# Fitting a nanobody to the helical face of a DUF4258 protein

This site on a bacterial DUF4258 domain-containing protein posed a problem of mixed chemistry. Its helices carried leucines and a valine, which favor burial, among small polar residues and glutamates, which are costly to strip of water. A nanobody had to accommodate both. Every structure and binding outcome here was computed, not measured.

Target: MKAPKLGRQELLNRVSLALTTGEYRILPHARQRCSERDVSLPDIEVVLEQGHHVPRRDRYDERLFNWSYCFEGQSVDGMPLRVIVAFEGWMLVVTVVRLGGGLEG

Starting nanobody: QVQLQESGGGSVQAGGSLKLSCAASGRTSNLLSMGWFRQAPGQDREFVATILRSGNANYADSVKGRFTISRDNAKNTGYLQMNSLKPEDTAVYYCAARLLGSSITGPRGLYWGQGTQVTVSS

A model of the two together, with the target as the first chain:
């Protein structure tokens, strides 16, 4: 049976709490994308803090056996980014996409 | 590095109010979050409230509706307004803060103040 999708308010609360407590980690795929696209940890954090949830891009991720949630916003330097997160106790950053560069993760 | 100094603690009768402040100094330009935790004698430190630079706040269930967290980003100061206080709110309250880009994940990556005592008499 699939894990239930988080409602909007609970999702925002979990993201906010994870950013505060530091209970999040960048998964290997997302880490590789950050290296390839010159995206730093502060860039990810700012998008999750100040960006917006894009519900139409939320997906059930079969590798995680849970939902992933899409946030979009601007990096520290104003570059548009998409950050995909999921939850397994801690918040997981599943992938990062630099928008406007034509590549999606 | 960031240093945090709490103030505003004290003694109050049940039903009363207190406002805690937490002044941050040092490298505060990257201050992502400020928050409050508390520790009663013989218990583990527990989360109370947190607030991000954006103003997004989160609260422990035990304090929702009674406590309000806020921050003044220009002053690098966080506040915790505590209303309708109960004896079970008695604890040392610790300010905590997290910087953008901290390489240390989890609670070990937080900066902590020294704590301020709050005592609520029945």
């Amino acid at each position: 049976m699939k894990a239930p999708k988080l409602g909007r308010q609970e999702l925002l609360n979990r993201v906010s709490l994870a950013l505060t407590t530091g209970e999040y980690r960048i998964l290997p795929h997302a880490r590789q994308r950050c290296s390839e696209r010159d995206v730093s940890l502060p860039d990810i954090e700012v998008v999750l803090e100040q960006g917006h949830h894009v519900p139409r891009r939320d997906r059930y991720d079969e590798r995680l056996f849970n939902w992933s949630y899409c946030f979009e916003g601007q990096s520290v330097d104003g570059m548009p980014l998409r950050v995909i997160v999921a939850f397994e106790g801690w918040m997981l950053v599943v992938t990062v996409v630099r928008l406007g560069g034509g590549l999606e993760g | 590095q960031v240093q945090l100094q709490e103030s505003g603690g004290g003694s109050v009768q049940a039903g009363g109010s207190l406002k805690l402040s937490c002044a941050a100094s040092g490298r505060t330009s990257n201050l992502l979050s400020m928050g409050w935790f508390r520790q009663a004698p013989g218990q583990d430190r527990e989360f109370v409230a947190t607030i991000l630079r954006s103003g997004n706040a989160n609260y422990a269930d035990s304090v929702k509706g009674r406590f309000t967290i806020s921050r003044d980003n220009a002053k690098n100061t966080g506040y915790l307004q505590m209303n309708s206080l109960k004896p079970e709110d008695t604890a040392v309250y610790y300010c905590a803060a997290r910087l953008l880009g901290s390489s240390i994940t989890g609670p070990r990556g937080l900066y902590w103040g020294q704590g301020t005592q709050v005592t609520v008499s029945s």

Numbering runs sequentially along each chain, not by an antibody scheme. In the starting model, the binder's CDR1 and CDR2 lay against target Leu19, Thr20 and Glu49, while CDR3 reached target Gly22, Glu45 and Trp90. Each swap was made in the current lead, the best binder up to that point.

## 1. Ser33Glu

Under Ser33Glu, the predicted interface became far weaker. The CDR1 serine had rested against target Thr20, but with glutamate the binder could not be placed reliably. A long, charged side chain probably did not fit there.

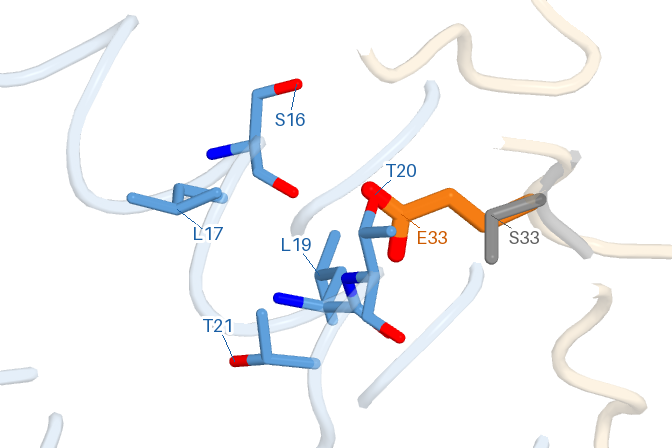
Ser33Glu laid onto the earlier design's pose, with the old side chain gray, the new one orange, and target Ser16, Leu17, Leu19, Thr20 and Thr21 blue. The close-ups each come from a single predicted structure, whose polar contacts are dashed; the discussion ignores those that don't recur across predictions.

## 2. Leu32Tyr

The Leu32Tyr mutant was expected to bind less avidly than the current lead, still the starting design. In CDR1, leucine had touched target Leu19 and Glu49. Tyrosine reached target Glu45 and hydrogen-bonded to Glu49, but both it and binder Leu52 lost contact with Leu19. The new polar bond apparently did not repay the lost nonpolar packing.

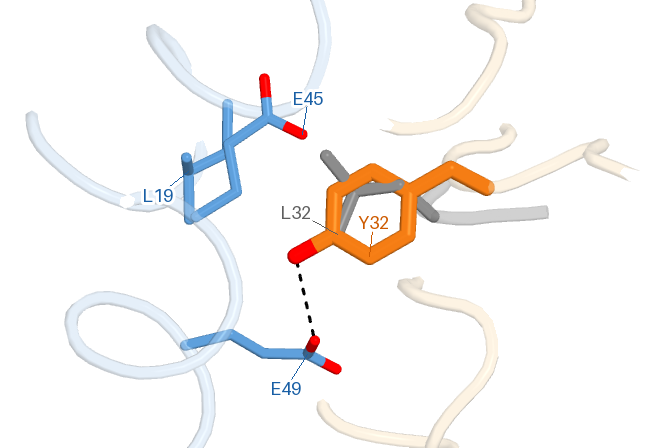
Leu32Tyr beside target Leu19, Glu45 and Glu49.

## 3. Gly106Asn

Gly106Asn was flagged for a predicted loss of affinity. This CDR3 glycine had made a backbone-to-backbone hydrogen bond with target Gly22, whereas asparagine kept no lasting contact. The bond may have required a loop conformation that glycine adopts more easily.

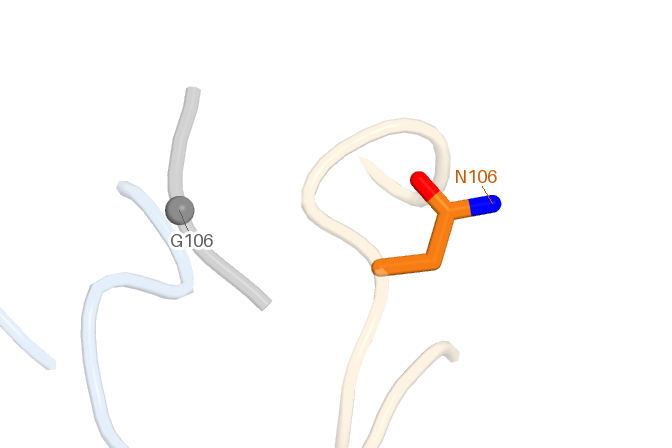
Gly106Asn with the old binder laid onto the new pose and no target residue near enough to draw.

## 4. Ser33Leu

The binder with Ser33Leu was predicted to bind far less avidly than the current lead. Serine's contact with target Thr20 gave way to a model with no dependable binding position. Since neutral leucine fared like glutamate, bulk was the likely shared problem.

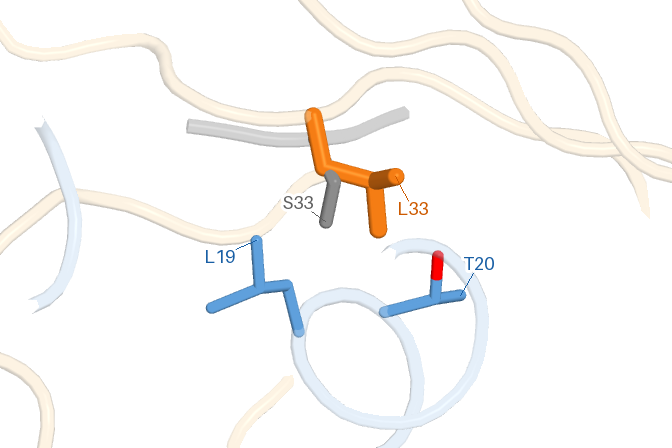
Ser33Leu near target Leu19 and Thr20.

## 5. Ser33Gly

Carrying Ser33Gly, the binder formed a stronger predicted interaction and became the current lead. Glycine only grazed target Thr20, but binder Leu32 now reached target Glu45, and binder Arg98 gained a salt bridge to that glutamate and a hydrogen bond to the backbone of target Leu19. Hydrogen bonds from binder Thr50, Arg53 and Asn58 were lost. Removing the side chain plausibly let the neighboring residues settle more comfortably against the target.

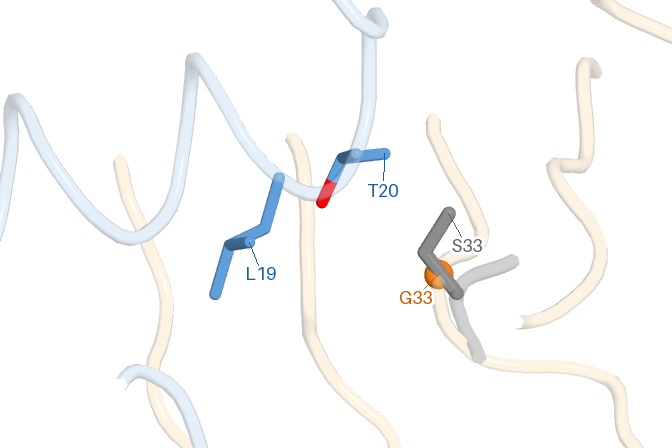
Ser33Gly near target Leu19 and Thr20.

## 6. Arg98Val

Under Arg98Val, the modelled interface became far weaker. Valine in this CDR3 position still touched target Thr20, but lost arginine's salt bridge to Glu45, its hydrogen bond to Leu19 and its contact with Gly22. Binder Gly106 also let go of target Gly22. New packing by binder Ile104 and Arg108 did not compensate, suggesting that arginine's reach and polar head were important.

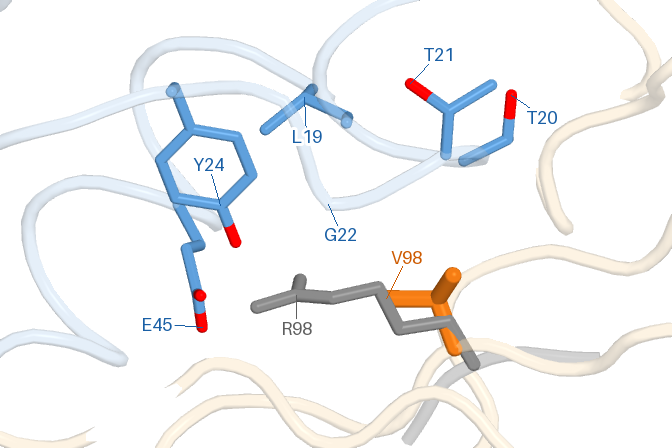
Arg98Val among target Leu19, Thr20, Thr21, Gly22, Tyr24 and Glu45.

## 7. Asn30Ser

Asn30Ser registered as roughly neutral for predicted affinity. Neither residue at this CDR1 position engaged the target consistently, so there was presumably little to gain or lose. The current lead kept asparagine.

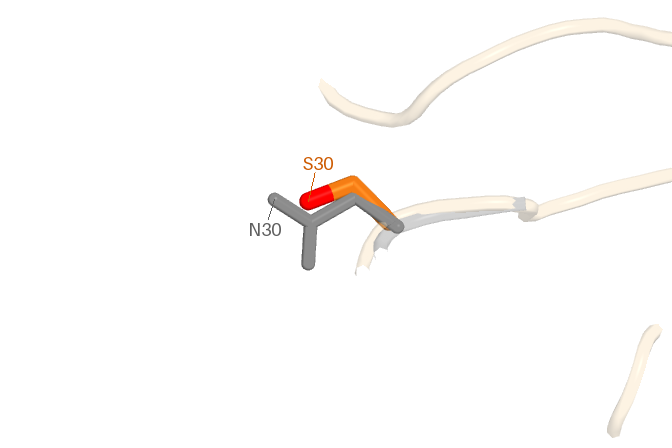
Asn30Ser, with no target residue near enough to draw.

## 8. Leu32Phe

The binder with Leu32Phe was predicted to bind more avidly and became the current lead, retaining Gly33. Phenylalanine touched the same target residues as leucine, Leu19, Glu45 and Glu49, while binder Asn58 gained contact with target Leu17. The ring probably covered the target's leucine and the nonpolar stems of its glutamates more fully, without tyrosine's hydroxyl to accommodate. Tyrosine, however, had been tried before Gly33 was present.

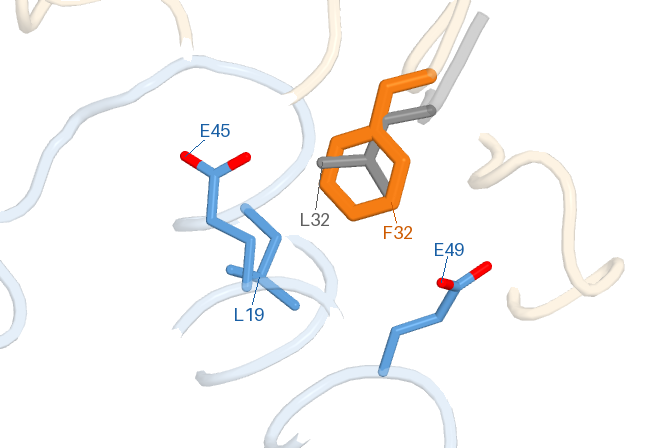
Leu32Phe beside target Leu19, Glu45 and Glu49.

## 9. Ser54Arg

Carrying Ser54Arg, the binder formed a predicted interaction that about matched the current lead's, and the swap was not kept. The CDR2 serine had touched target Glu49, and arginine extended to Gln50 as well. No new salt bridge appeared, which may explain why the added charge brought no clear benefit.

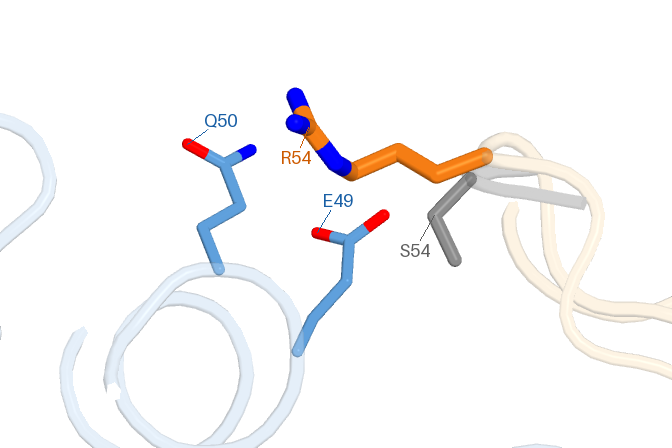
Ser54Arg beside target Glu49 and Gln50.

## 10. Leu100Tyr

Under Leu100Tyr, the computed interface became far weaker. The CDR3 leucine had lain against target Pro42 and Val46. Tyrosine kept Val46, lost Pro42 and hydrogen-bonded to target Glu49, while binder Arg53 lost its packing and salt bridge with that glutamate. The larger ring may have both spoiled a nonpolar fit and displaced an existing partner.

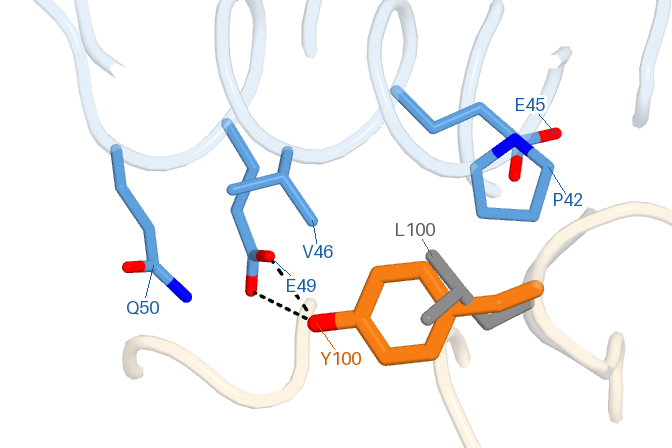
Leu100Tyr among target Pro42, Glu45, Val46, Glu49 and Gln50.

## 11. Asn56Thr

The Asn56Thr mutant was expected to bind much as the current lead did, and was set aside. Both CDR2 residues merely brushed target Ser16. Binder Leu52 and Ser54 gained contacts with target Glu49 while binder Asn58 lost target Leu17, changes that perhaps cancelled.

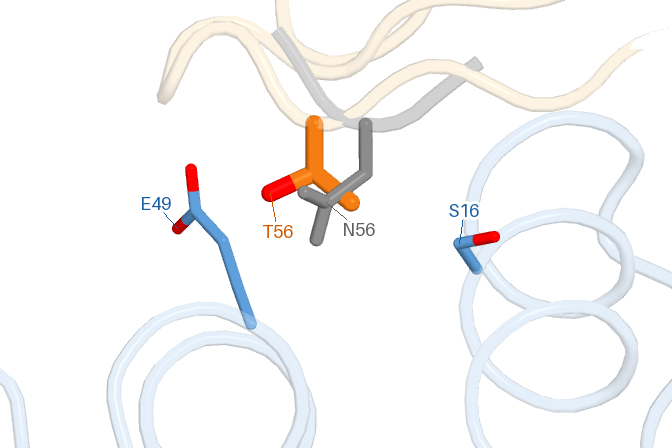
Asn56Thr near target Ser16 and Glu49.

## 12. Leu110Asn

Leu110Asn was flagged for a predicted drop in affinity. The CDR3 leucine had leaned on target Thr21, but asparagine only skimmed Thr20 and Thr21. Binder Arg98 also lost its bonds to target Leu19 and Glu45, so leucine may have helped hold that arginine in place.

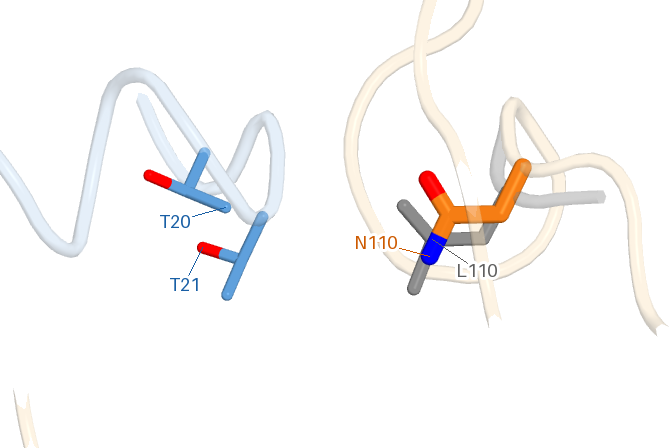
Leu110Asn near target Thr20 and Thr21.

## 13. Phe32Lys

The binder with Phe32Lys was predicted to bind far less avidly than the current lead. Phenylalanine had covered target Leu19, Glu45 and Glu49, whereas lysine yielded no trustworthy arrangement of the complex. Despite its acidic residues, this patch seemed to need nonpolar surface more than a countercharge.

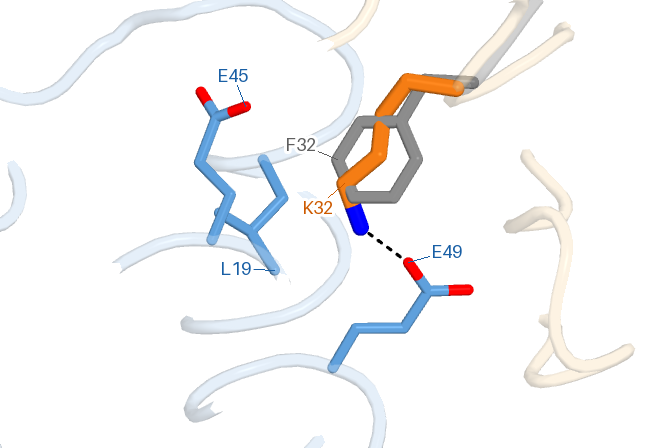
Phe32Lys with target Leu19, Glu45 and Glu49.

## 14. Asn58Val

Carrying Asn58Val, the binder formed a stronger predicted interaction, and valine joined Phe32 and Gly33 in the current lead. The CDR2 asparagine had touched target Asn13 and Leu17 and hydrogen-bonded to target Ser16 and the Asn13 backbone. Valine kept only the packing against Asn13, so local contacts did not explain the gain. The loop may have sat better overall: binder Leu52 gained packing and Ser54 gained hydrogen bonds with target Glu49, although binder Arg53 lost its packing there.

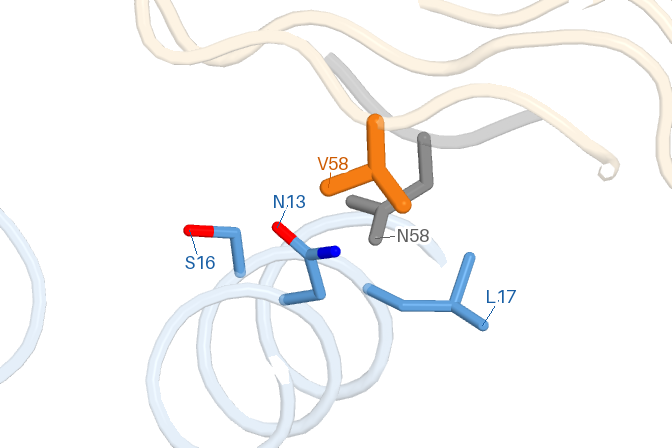
Asn58Val beside target Asn13, Ser16 and Leu17.

## 15. Gly101Val

Under Gly101Val, the predicted interface became weaker. Valine preserved this CDR3 glycine's backbone hydrogen bond to target Glu45 and added packing against Leu41, Pro42 and Glu45. However, binder Leu52, Ser54 and Asn56 each lost an interaction with target Glu49. Extra bulk in one loop may have shifted another out of position.

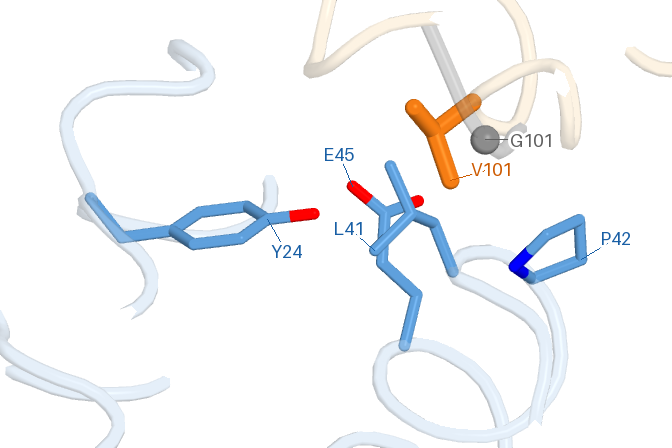
Gly101Val among target Tyr24, Leu41, Pro42 and Glu45.

## 16. Phe32Trp

The Phe32Trp mutant was expected to bind less avidly than the current lead. Tryptophan kept the contacts with target Leu19, Glu45 and Glu49 and added a hydrogen bond to Glu49, but binder Arg53 lost its salt bridge there. As with tyrosine, a larger ring bearing a hydrogen-bond donor seemed to disturb its neighbors.

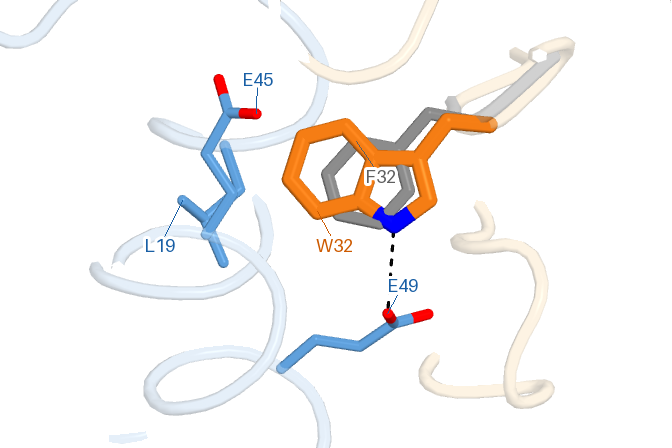
Phe32Trp beside target Leu19, Glu45 and Glu49.

## 17. Gly106Leu

Gly106Leu was flagged for lower predicted affinity. Leucine lost glycine's backbone bond to target Gly22 and found no stable contact, while binder Thr105 left target Trp90 and binder Asn56 lost its bond to target Glu49. Polar and nonpolar replacements had now both cost the Gly22 bond, pointing to backbone geometry or lack of room.

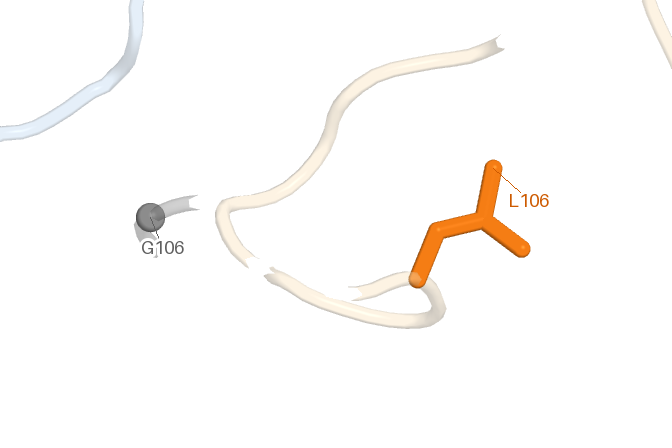
Gly106Leu with the old binder laid onto the new pose and no target residue near enough to draw.

## The resulting design

The best design carried Leu32Phe, Ser33Gly and Asn58Val. It was predicted to bind far better than the start, with a confidently modelled interface.

Final nanobody: QVQLQESGGGSVQAGGSLKLSCAASGRTSNLFGMGWFRQAPGQDREFVATILRSGNAVYADSVKGRFTISRDNAKNTGYLQMNSLKPEDTAVYYCAARLLGSSITGPRGLYWGQGTQVTVSS

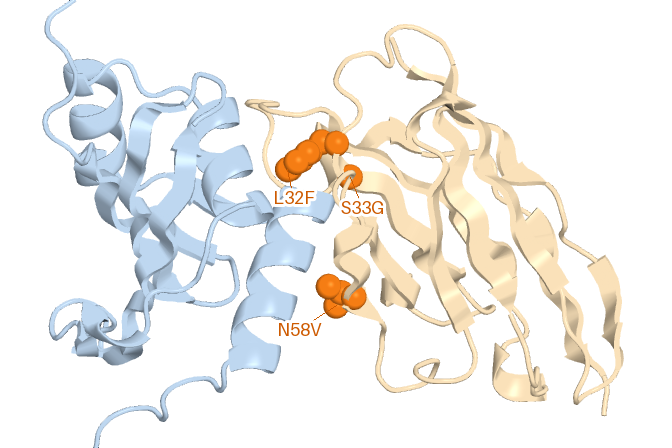
The final complex, with the target pale blue, the binder pale orange and the side chains that differ from the start as orange spheres.

## What this target wants from a binder

The predictions favored phenylalanine at binder position 32, spread over target Leu19, Glu45 and Glu49, with glycine beside it at 33. In CDR3 they favored Arg98 bridging target Glu45 and the Leu19 backbone, leucines at 100 and 110 against target Pro42 and Thr21, and glycines at 101 and 106 bonding through their backbones. In CDR2, valine at 58 was preferred against target Asn13, while binder Leu52, Arg53, Ser54 and Asn56 gathered around target Glu49. The swaps tried at binder positions 30, 54 and 56 made little difference.

The predictions disfavored bulk at 33, lysine or a hydrogen-bonding ring at 32, tyrosine at 100, valine at 98, asparagine at 110, and side chains in place of Gly101 or Gly106. Added contacts did not by themselves improve predicted binding, particularly when they cost the binder its existing hold on target Glu49.